The target was a DUF1214 domain-containing protein from Sphingobium wenxiniae. Its binding site combined a β-strand surface, carrying aromatic and polar side chains, with neighbouring loops and short helical stretches. The binder was a nanobody (VHH) of 113 residues.

Target sequence: MPLPGQLSVEINMLATAPNCIIPLPDTLNDKVQGDPDTRYFSGYFDLQPGEALRVDVAIPPCTYWMIQTLTHWLEIIPGANYNGATALLSGDGATFWISASDPGHPNWLDTRGRARGAIFFRTLGATATIRPTAQVVMLDRAA

Starting nanobody: QVQLQESGGGLVQPGGSLRLSCAASGTTDDFNIYGWYRQAPGKERELVASILIDLFRPYAESVEGRFTISRDNVKNTLYLQMNSLKPEDTAMYYCRDKQGDSWGQGTQVTVSS

Backbone model:
């Protein structure tokens, strides 16, 4: 079911449920004239007060990657992006926190008070399959 | 750094059509987010349409169904097809690279009889 105020967003190209991230088909690179070594992932967040979306991703060696959250109109949310140079890595990957309140963790994708928005993740030249996962969690206390 | 140049504006009667172009030069990325904005005299600049990877294309409610944004990555050109134009669409139209926060110089669209 489309979210209110998002009728012009092509929802069928995002995850079929909120708070999930899905890979876009590899064949889309031909249709969008993209780099053949690029892989795209998309989804959307729809959070209740006090919630965060925890995104975990194992990141194999790759030339470049980035994660970004945006408004549903694809407007930039200040500071809501990370890449291999700016994210804090842990073990074999990274954890990101999409939330309106400070989650108390590194890699905060601050929604600037928004409950809803788009999620995009992209890799270039990844040496193995990447499968971001997303889980809604309650934050202990709003900051 | 991306430089942007709009073209294709002009004078058209109500109900008419125009196609705006925005040529991007410099380093471009298929994951860049572009948009068309417009500004009528005495009003604030407003979003008309956005595009990511020529796939995700949200529109302002006032233009949905009439305007189509598209991108040709081979030519590095952004387009805005404007159909069923109304006097209320009269404005200076700007393209923007949202990732690099770059704007074009604008192209005037005037809809009047």
């Amino acid at each position: 079911m489309p979210l209110p105020g998002q009728l012009s967003v092509e929802i069928n190209m995002l995850a079929t449920a909120p708070n999930c991230i899905i890979p876009l088909p590899d064949t889309l690179n031909d249709k969008v004239q993209g780099d053949p070594d690029t892989r795209y992932f998309s989804g959307y967040f729809d959070l209740q007060p006090g919630e965060a979306l925890r995104v975990d991703v194992a990141i194999p060696p790759c030339t470049y990657w980035m994660i970004q959250t945006l408004t549903h109109w694809l407007e930039i949310i200040p500071g809501a992006n990370y890449n291999g140079a700016t994210a804090l890595l842990s073990g074999d990957g990274a954890t990101f926190w999409i939330s309106a309140s400070d989650p108390g963790h590194p890699n905060w994708l601050d929604t600037r008070g928004r409950a809803r928005g788009a999620i995009f993740f992209r890799t270039l030249g990844a040496t193995a399959t990447i499968r971001p996962t997303a889980q809604v969690v309650m934050l202990d206390r709003a900051a | 750094q991306v430089q942007l140049q709009e073209s294709g504006g002009g004078l058209v009667q109500p109900g008419g059509s125009l196609r705006l172009s925005c040529a991007a030069s410099g380093t471009t990325d298929d994951f860049n987010i572009y948009g068309w904005y417009r500004q009528a005299p005495g009003k604030e600049r407003e979003l008309v349409a956005s595009i990511l990877i020529d796939l995700f294309r949200p529109y302002a409610e006032s233009v949905e169904g009439r305007f189509t944004i598209s991108r040709d990555n081979v030519k590095n050109t952004l387009y805005l097809q404007m159909n069923s134009l109304k006097p209320e669409d009269t404005a200076m139209y700007y393209c923007r690279d949202k990732q690099g926060d770059s704007w074009g110089q604008g192209t005037q669209v005037t809809v009047s009889s």

Residues are numbered sequentially along each chain, not by an antibody scheme. All structures and binding effects described here came from computation, and none was measured in an experiment.

In the starting model, the nanobody's CDR1 loop lay against the strands around target Tyr40, Phe120 and Arg122. CDR2 reached target Leu14, Trp73 and Leu74, while CDR3 and part of the framework met target Glu75. A script chose the replacements, all in the binder. Each variant was built on and compared with the baseline, meaning the best design up to that point.

## Variant 1

The replacements were Ile53→Leu/Gln99→Thr. Ile53 in CDR2 had rested on target Tyr40, and Gln99 in CDR3 had hydrogen-bonded to target Gln68. The pair was predicted to strengthen binding and became the baseline.

Leu53 kept that contact and added target Leu28 and Val32, whereas Thr99 found no lasting partner. Binder Lys98 gained a hydrogen bond to the target Trp73 backbone, and binder Arg57 lost its salt bridge to target Glu10. Leucine's wider nonpolar contact may have outweighed the polar losses, though neither replacement was tested alone.

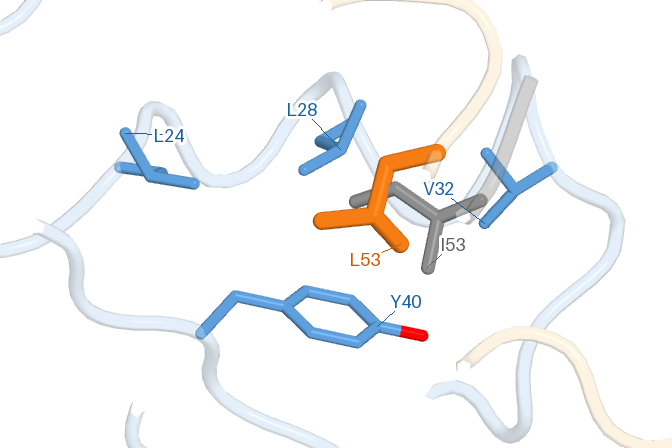
Ile53→Leu beside target Leu24, Leu28, Val32 and Tyr40, with the old side chain in gray, the new one in orange and target residues in blue. In every panel, a dashed line is a polar contact in that particular model; only those that persist from model to model count as bonds in the text.

## Variant 2

Asp30→Leu/Phe31→Met changed adjacent CDR1 residues. Asp30 had touched target Val32, hydrogen-bonded to Tyr40 and formed a salt bridge with Arg122. Phe31 had lain against target Tyr40, Met66, Phe120 and Arg122. Predicted binding was reduced.

Leu30 retained only target Val32, and Met31 no longer reached target Met66. Leucine can neither pair with a positive charge nor hydrogen-bond through its side chain, which probably contributed.

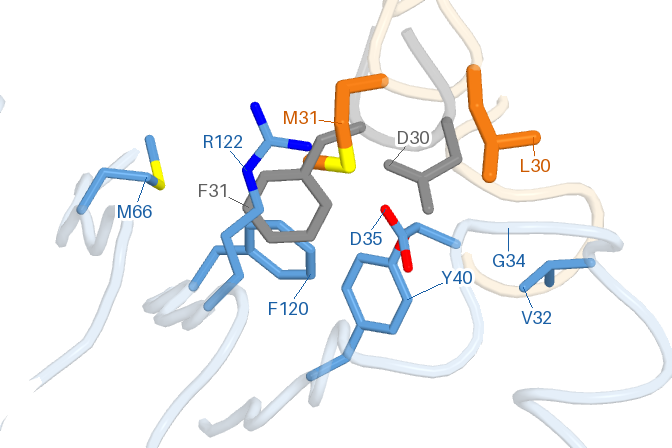
Asp30→Leu/Phe31→Met with target Val32, Tyr40, Met66, Phe120 and Arg122.

## Variant 3

Asp30→Leu/Leu52→Gly/Leu55→Val/Lys98→Ile involved all three CDRs. Asp30 had bonded to target Tyr40 and Arg122, Leu52 had rested on target Phe120, and Leu55 had only grazed the surface. Lys98 had paired with target Glu75 and bonded to the Trp73 and Leu74 backbone. This was expected to be a much weaker binder.

The complex could not be modelled with confidence. Removing two charged anchors and a hydrophobic side chain together may have left too little to hold it.

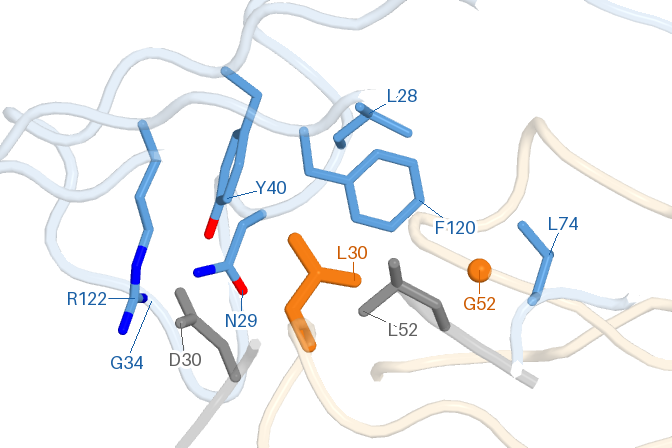
Asp30→Leu/Leu52→Gly with target Leu28, Tyr40, Leu74, Phe120 and Arg122.

## Variant 4

This variant carried Phe31→Met/Arg57→Thr/Pro58→Ala/Lys98→Gln. Phe31 had covered the strand surface. In CDR2, the Arg57 backbone had bonded to target Glu10, and Pro58 had touched target Leu7, Trp73 and Leu74. Lys98 had held target Glu75 and the nearby backbone. Predicted affinity increased, and all four replacements entered the baseline.

Gln98 hydrogen-bonded to the backbone of target Leu74 and Ile76 and lay against Glu75 and Ile76. Ala58 kept target Trp73 and Leu74, Thr57 made only glancing contacts, and Met31 touched just target Met66. A neutral amide may have suited the target loop better than lysine, but the credit could not be divided.

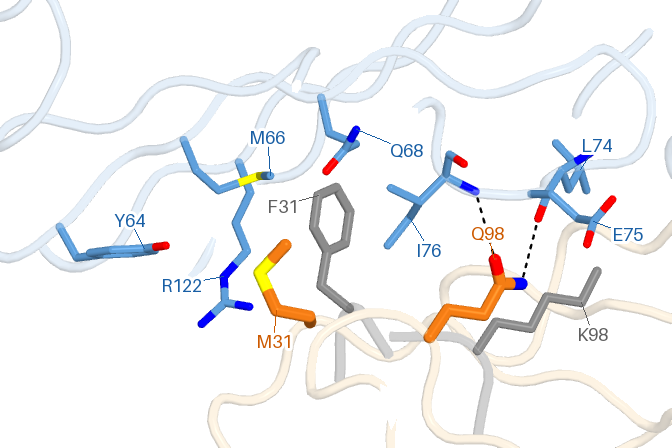
Phe31→Met/Lys98→Gln with target Met66, Gln68, Leu74, Glu75, Ile76 and Arg122.

## Variant 5

In Phe56→His/Thr99→Asn, the CDR2 phenylalanine had sat against target Ile11, Leu24 and Ser42, and the threonine against target Ile76. The combination was predicted to be severely damaging.

His56 touched target Met13 instead, Asn99 made only faint contacts, and binder Met31 lost target Met66. The smaller, more polar histidine ring was probably a poor match for a largely hydrophobic patch.

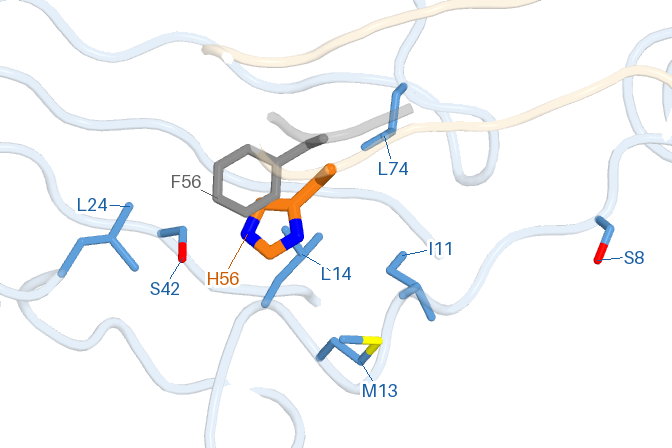
Phe56→His with target Ile11, Met13, Leu14, Leu24 and Ser42.

## Variant 6

Asp30→Leu/Ser50→Tyr came next. In this baseline, Asp30 had only brushed target Tyr40 and Arg122. Ser50 in CDR2 had hydrogen-bonded to the target Trp73 backbone and touched Leu74. Predicted affinity decreased sharply.

No reliable binding geometry emerged. Serine sat close to the target's main chain, so a tyrosine ring may have had no room there.

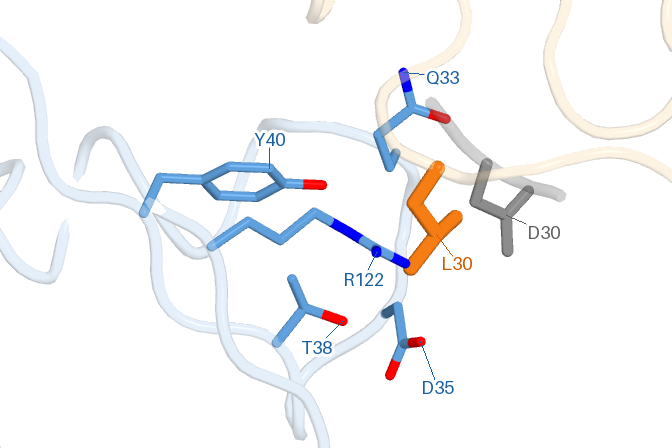
Asp30→Leu with target Gln33, Asp35, Thr38, Tyr40 and Arg122.

## Variant 7

Met31→Phe/Ile33→Val restored one CDR1 residue and shortened another. Met31 had touched target Met66, and Ile33 had touched target Leu70 and Ile76. The result was expected to be a stronger binder and was adopted as the baseline.

Phe31 spread across target Tyr40, Met66, Gln68, Phe120, Phe121 and Arg122. Val33 kept both of isoleucine's partners, and binder Ser50 gained a hydrogen bond to the target Leu74 backbone. The flat ring plausibly filled the strand surface, while the smaller valine may have let the loop settle closer.

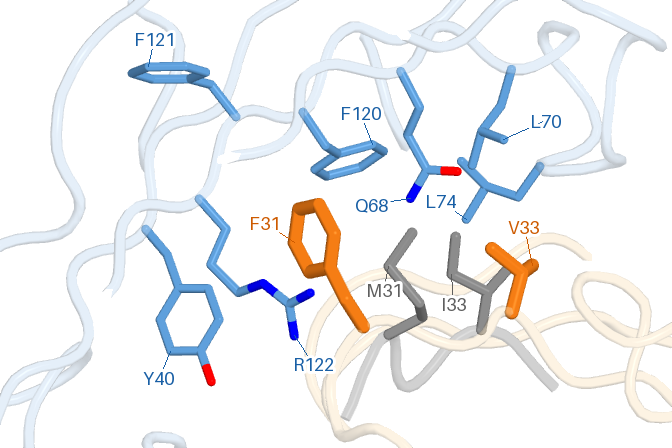
Met31→Phe/Ile33→Val with target Tyr40, Gln68, Leu70, Phe120, Phe121 and Arg122.

## Variant 8

The replacements were Asp29→Asn/Val33→Ala/Leu52→Phe/Thr57→Arg. Asp29 in CDR1 had formed a salt bridge with target Arg122, and Val33 had touched target Leu70 and Ile76. Leu52 had rested on target Phe120, and the Thr57 backbone had bonded to target Ser8. The set was predicted to weaken binding greatly.

Asn29 had no stable contact, Ala33 lost target Leu70, and Arg57 merely skimmed the surface. Phe52 added target Leu70, but binder Phe31 lost target Phe120 and Phe121. The missing charge and crowding by the new ring were both possible causes.

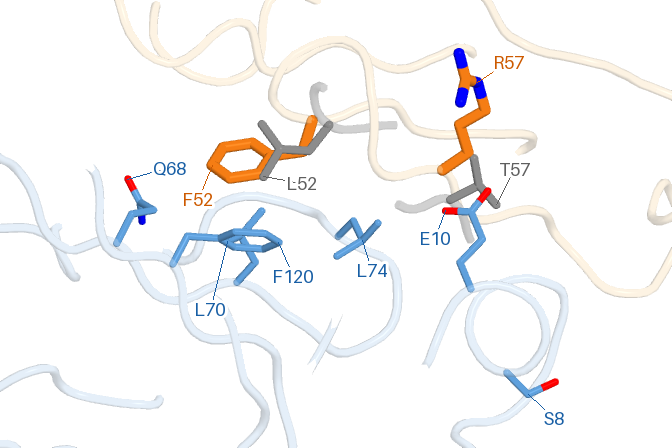
Leu52→Phe/Thr57→Arg with target Ser8, Glu10, Leu70, Leu74 and Phe120.

## Variant 9

Phe31→Tyr/Val33→Asn added polar groups to CDR1. Phe31 had covered the strands around target Phe120, and Val33 had met target Leu70 and Ile76. Predicted binding was greatly reduced.

Tyr31 hydrogen-bonded to target Gln68 but otherwise touched only Arg122. Asn33 exchanged its nonpolar contacts for a bond to the target Leu74 backbone. Binder Asp29 lost its salt bridge, and Asp30 its bond to target Tyr40. The new hydrogen bonds apparently did not repay these losses.

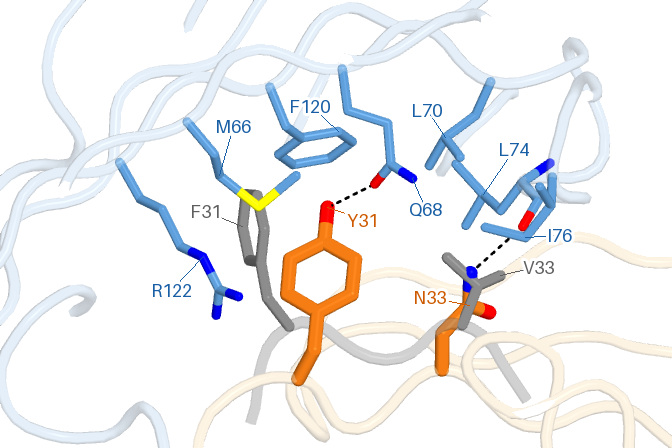
Phe31→Tyr/Val33→Asn with target Met66, Gln68, Leu70, Leu74, Ile76 and Phe120.

## Variant 10

This variant combined Val33→Asn/Ser50→Tyr/Tyr59→Trp/Gln98→Lys. Val33 had touched target Leu70 and Ile76, Ser50 and Gln98 had bonded to the backbone of the target's Trp73–Ile76 loop, and Tyr59 in CDR2 had grazed target Gly5 and Trp73. The changes were predicted to be highly damaging.

The model gave no trustworthy placement of the nanobody. The same had happened with Tyr50 in variant 6, again suggesting crowding, although other replacements accompanied it both times.

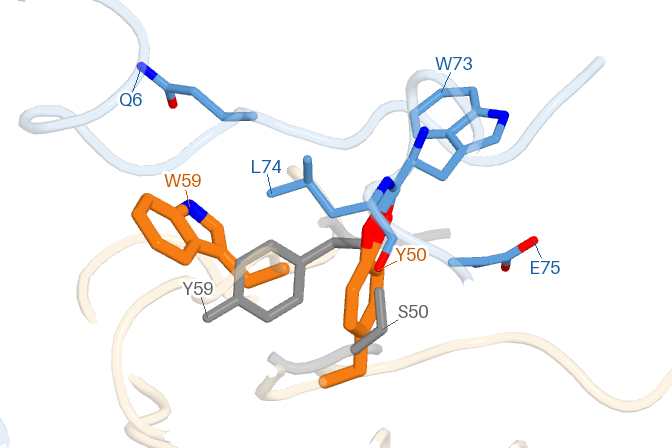
Ser50→Tyr/Tyr59→Trp with target Gln6, Trp73, Leu74 and Glu75.

## Variant 11

Asp30→Leu/Phe31→Met was repeated on the newer baseline, where Asp30 had bonded to target Tyr40 and Arg122 and Phe31 had made its broad strand contact. Predicted affinity decreased.

Leu30 touched only target Gln33. Met31 retained target Tyr40, Met66 and Arg122 but lost Gln68, Phe120 and Phe121. As in variant 2, the loss of aspartate's polar bonds was a likely factor.

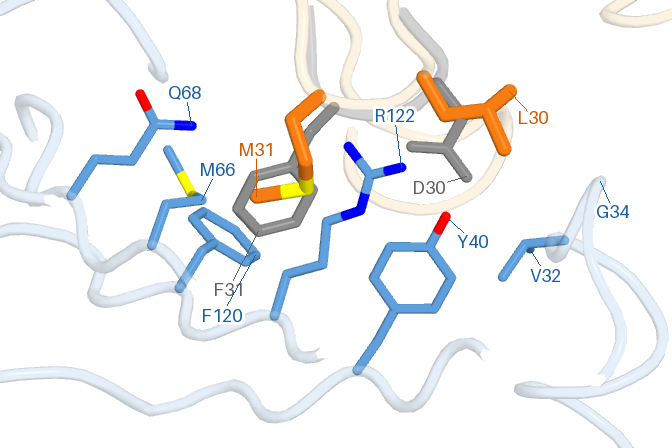
Asp30→Leu/Phe31→Met with target Tyr40, Met66, Gln68, Phe120 and Arg122.

## Variant 12

In Phe31→Met/Leu55→Ile, the phenylalanine had spanned the strand surface, and the CDR2 leucine had touched target Leu24. Predicted binding was essentially unchanged, so the baseline stayed in place.

Met31 lay against target Tyr40, Met66, Phe120 and Arg122, and its backbone bonded to Gln68. Ile55 reached target Leu24, Leu28, Lys31 and Val32. Flexible methionine seemed able to stand in for the ring. That pointed to Leu30 as the problem in variant 11, unless Ile55 was offsetting a cost here.

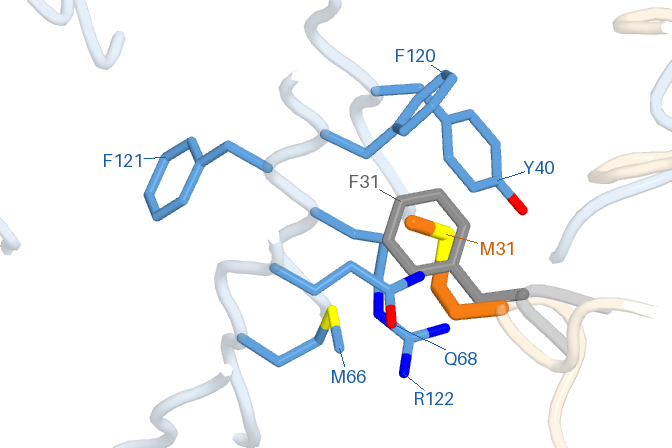
Phe31→Met with target Tyr40, Met66, Gln68, Phe120, Phe121 and Arg122.

## Variant 13

Phe31→Leu/Phe56→Met exchanged two rings for aliphatic side chains. Phe31 had covered the strands, and Phe56 had sat against target Leu14, Leu24, Ser42 and Phe120. This was expected to be a far weaker binder.

The nanobody shifted on the target. Leu31 kept only target Gln68 and Phe120, and Met56 lost target Leu14 and Leu24 while gaining Leu74. Binder Asp29 and Asp30 both lost their salt bridges. Hydrophobicity alone seemed insufficient, as the rings probably helped set the orientation.

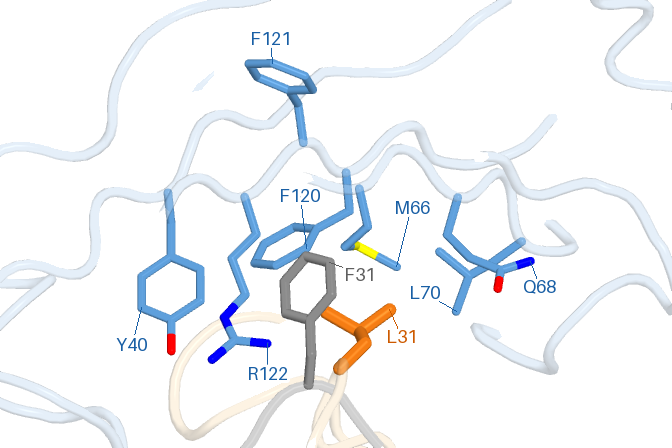
Phe31→Leu with target Tyr40, Met66, Gln68, Phe120, Phe121 and Arg122.

## Variant 14

The pair here was Phe31→Leu/Gln98→Arg. Phe31 had lain across the strands, and Gln98 had bonded to the backbone of target Leu74 and Ile76. It was predicted to weaken binding substantially.

The nanobody moved again, with Leu31 confined to target Gln68 and Phe120. Arg98 only brushed target Ile76 and formed no salt bridge with Glu75. The recurring shift suggested that branched leucine lacked the reach of phenylalanine or methionine.

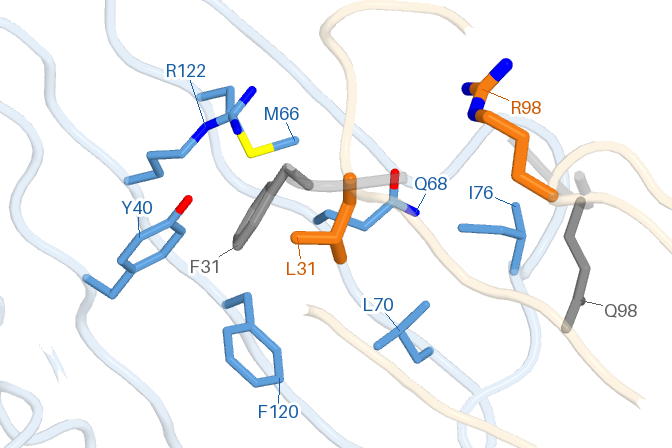
Phe31→Leu/Gln98→Arg with target Tyr40, Met66, Gln68, Ile76, Phe120 and Arg122.

## Variant 15

Phe31→Tyr/Gln98→Lys altered the same positions, which had contacted the target's strands and its Leu74–Ile76 stretch, respectively. Predicted affinity decreased steeply.

Tyr31 kept most of the ring's contacts and hydrogen-bonded to the target Phe121 backbone. Lys98 formed a salt bridge with target Glu75 but lost Ile76, and binder Ser50 lost its bond to target Leu74. These contacts did not explain so large a drop. The cost of burying a hydroxyl was one possibility, consistent with variant 9.

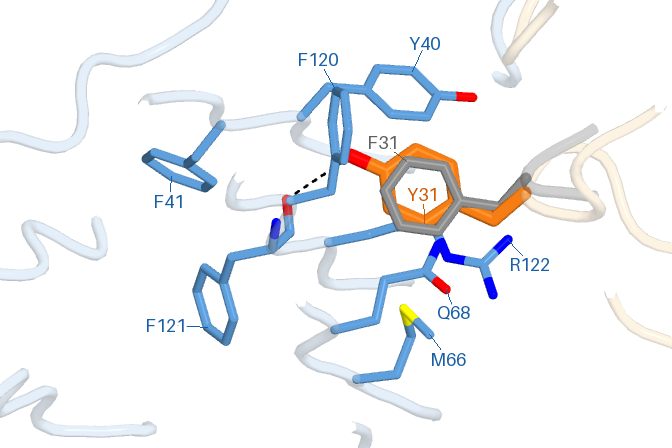
Phe31→Tyr with target Tyr40, Met66, Phe120, Phe121 and Arg122.

## Variant 16

Val33→Phe/Thr57→Tyr introduced two rings. Val33 had touched target Leu70 and Ile76, and the Thr57 backbone had bonded to target Ser8. The variant was expected to be a weaker binder.

Phe33 added target Met66, Gln68 and Phe120, while Tyr57 made only marginal contacts. Binder Phe31 lost target Gln68 and Phe121, and Asp30 lost its salt bridge. The new CDR1 ring probably competed for space that Phe31 already used.

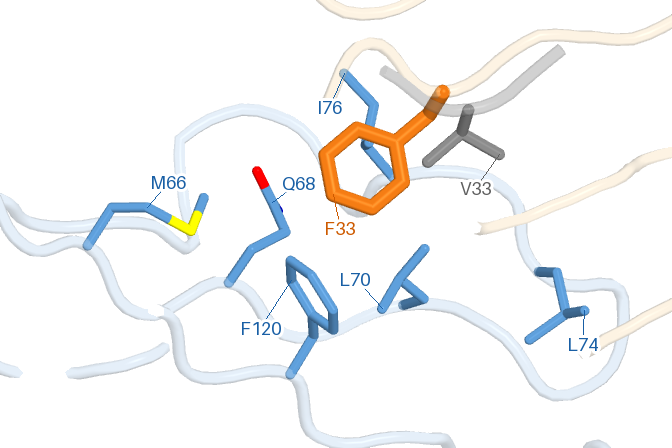
Val33→Phe with target Met66, Gln68, Leu70, Ile76 and Phe120.

## Variant 17

Ser50→Arg/Phe56→Leu changed CDR2. Ser50 had bonded to the backbone of target Trp73 and Leu74, and Phe56 had occupied the patch around target Leu14 and Leu24. Predicted binding was strongly reduced.

Arg50 kept the bond to target Trp73 and paired with Glu75, but binder Tyr37 lost its own bond to that glutamate. Leu56 touched target Met13, Leu14 and Leu74, losing Leu24, Ser42 and Phe120. The new salt bridge may simply have displaced an existing interaction while the hydrophobic patch went underfilled.

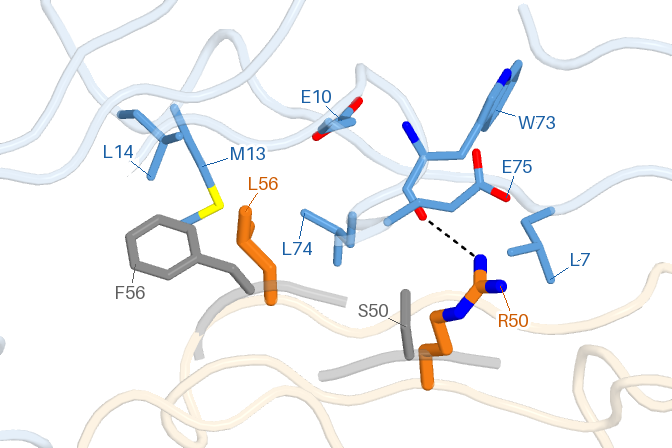
Ser50→Arg/Phe56→Leu with target Met13, Leu14, Trp73, Leu74 and Glu75.

## Variant 18

The replacements were Phe31→Pro/Leu53→Ala/Thr57→Arg/Ala58→Val. Phe31 had covered the strands, and Leu53 had rested on target Tyr40. Thr57 had bonded to target Ser8, and Ala58 had touched target Trp73 and Leu74. Together they were predicted to be very damaging.

Pro31 and Arg57 hardly met the target, Ala53 touched target Phe120 instead of Tyr40, and Val58 added target Leu7. Binder Asp29 and Asp30 lost their bonds to target Arg122 and Tyr40, respectively. Emptying the strand surface probably accounted for much of the loss.

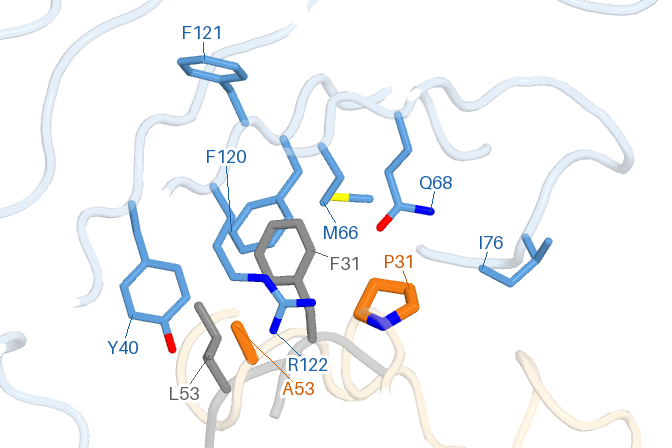
Phe31→Pro/Leu53→Ala with target Tyr40, Met66, Gln68, Phe120 and Arg122.

## The resulting design and the target's preferences

Variant 7 was the best design overall. It differed from the start by Ile33→Val/Ile53→Leu/Arg57→Thr/Pro58→Ala/Lys98→Gln/Gln99→Thr. Its interface was modelled with confidence, and its predicted binding was greatly improved over the starting nanobody's.

Final nanobody: QVQLQESGGGLVQPGGSLRLSCAASGTTDDFNVYGWYRQAPGKERELVASILLDLFTAYAESVEGRFTISRDNVKNTLYLQMNSLKPEDTAMYYCRDQTGDSWGQGTQVTVSS

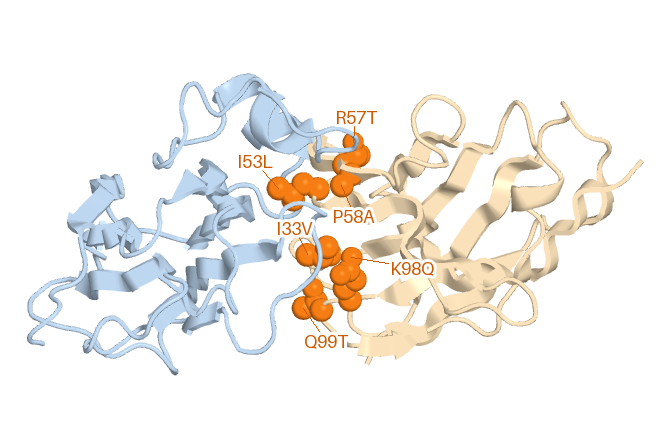
The whole final complex, with the target in pale blue, the binder in pale orange and the side chains that differ from the start as orange spheres.

Most replacements were tested in groups, so the preferences at single positions remained inferences. On the target's strands, the predictions favored phenylalanine at binder position 31, with methionine workable in some settings. They also favored acidic Asp29 and Asp30 facing target Arg122, and modest hydrophobic side chains nearby: binder Val33 on target Leu70 and Ile76, Leu52 on target Phe120, and Leu53 on target Tyr40. The patch around target Leu14 and Leu24 was best served by binder Phe56.

Along the target's Trp73–Ile76 loop, the predictions favored neutral hydrogen-bonding residues, with small Ser50 and Gln98 addressing the backbone and framework Tyr37 meeting target Glu75. Binder Thr57 and Ala58 accompanied these in the best design.

The models argued against leucine at binder position 30, against tyrosine, leucine or proline at 31, and against giving up Phe56. They also disfavored bulk at 50 and a polar, very small or aromatic residue at 33. New salt bridges to target Glu75, or extra contacts that displaced existing ones, did not bring better predicted binding.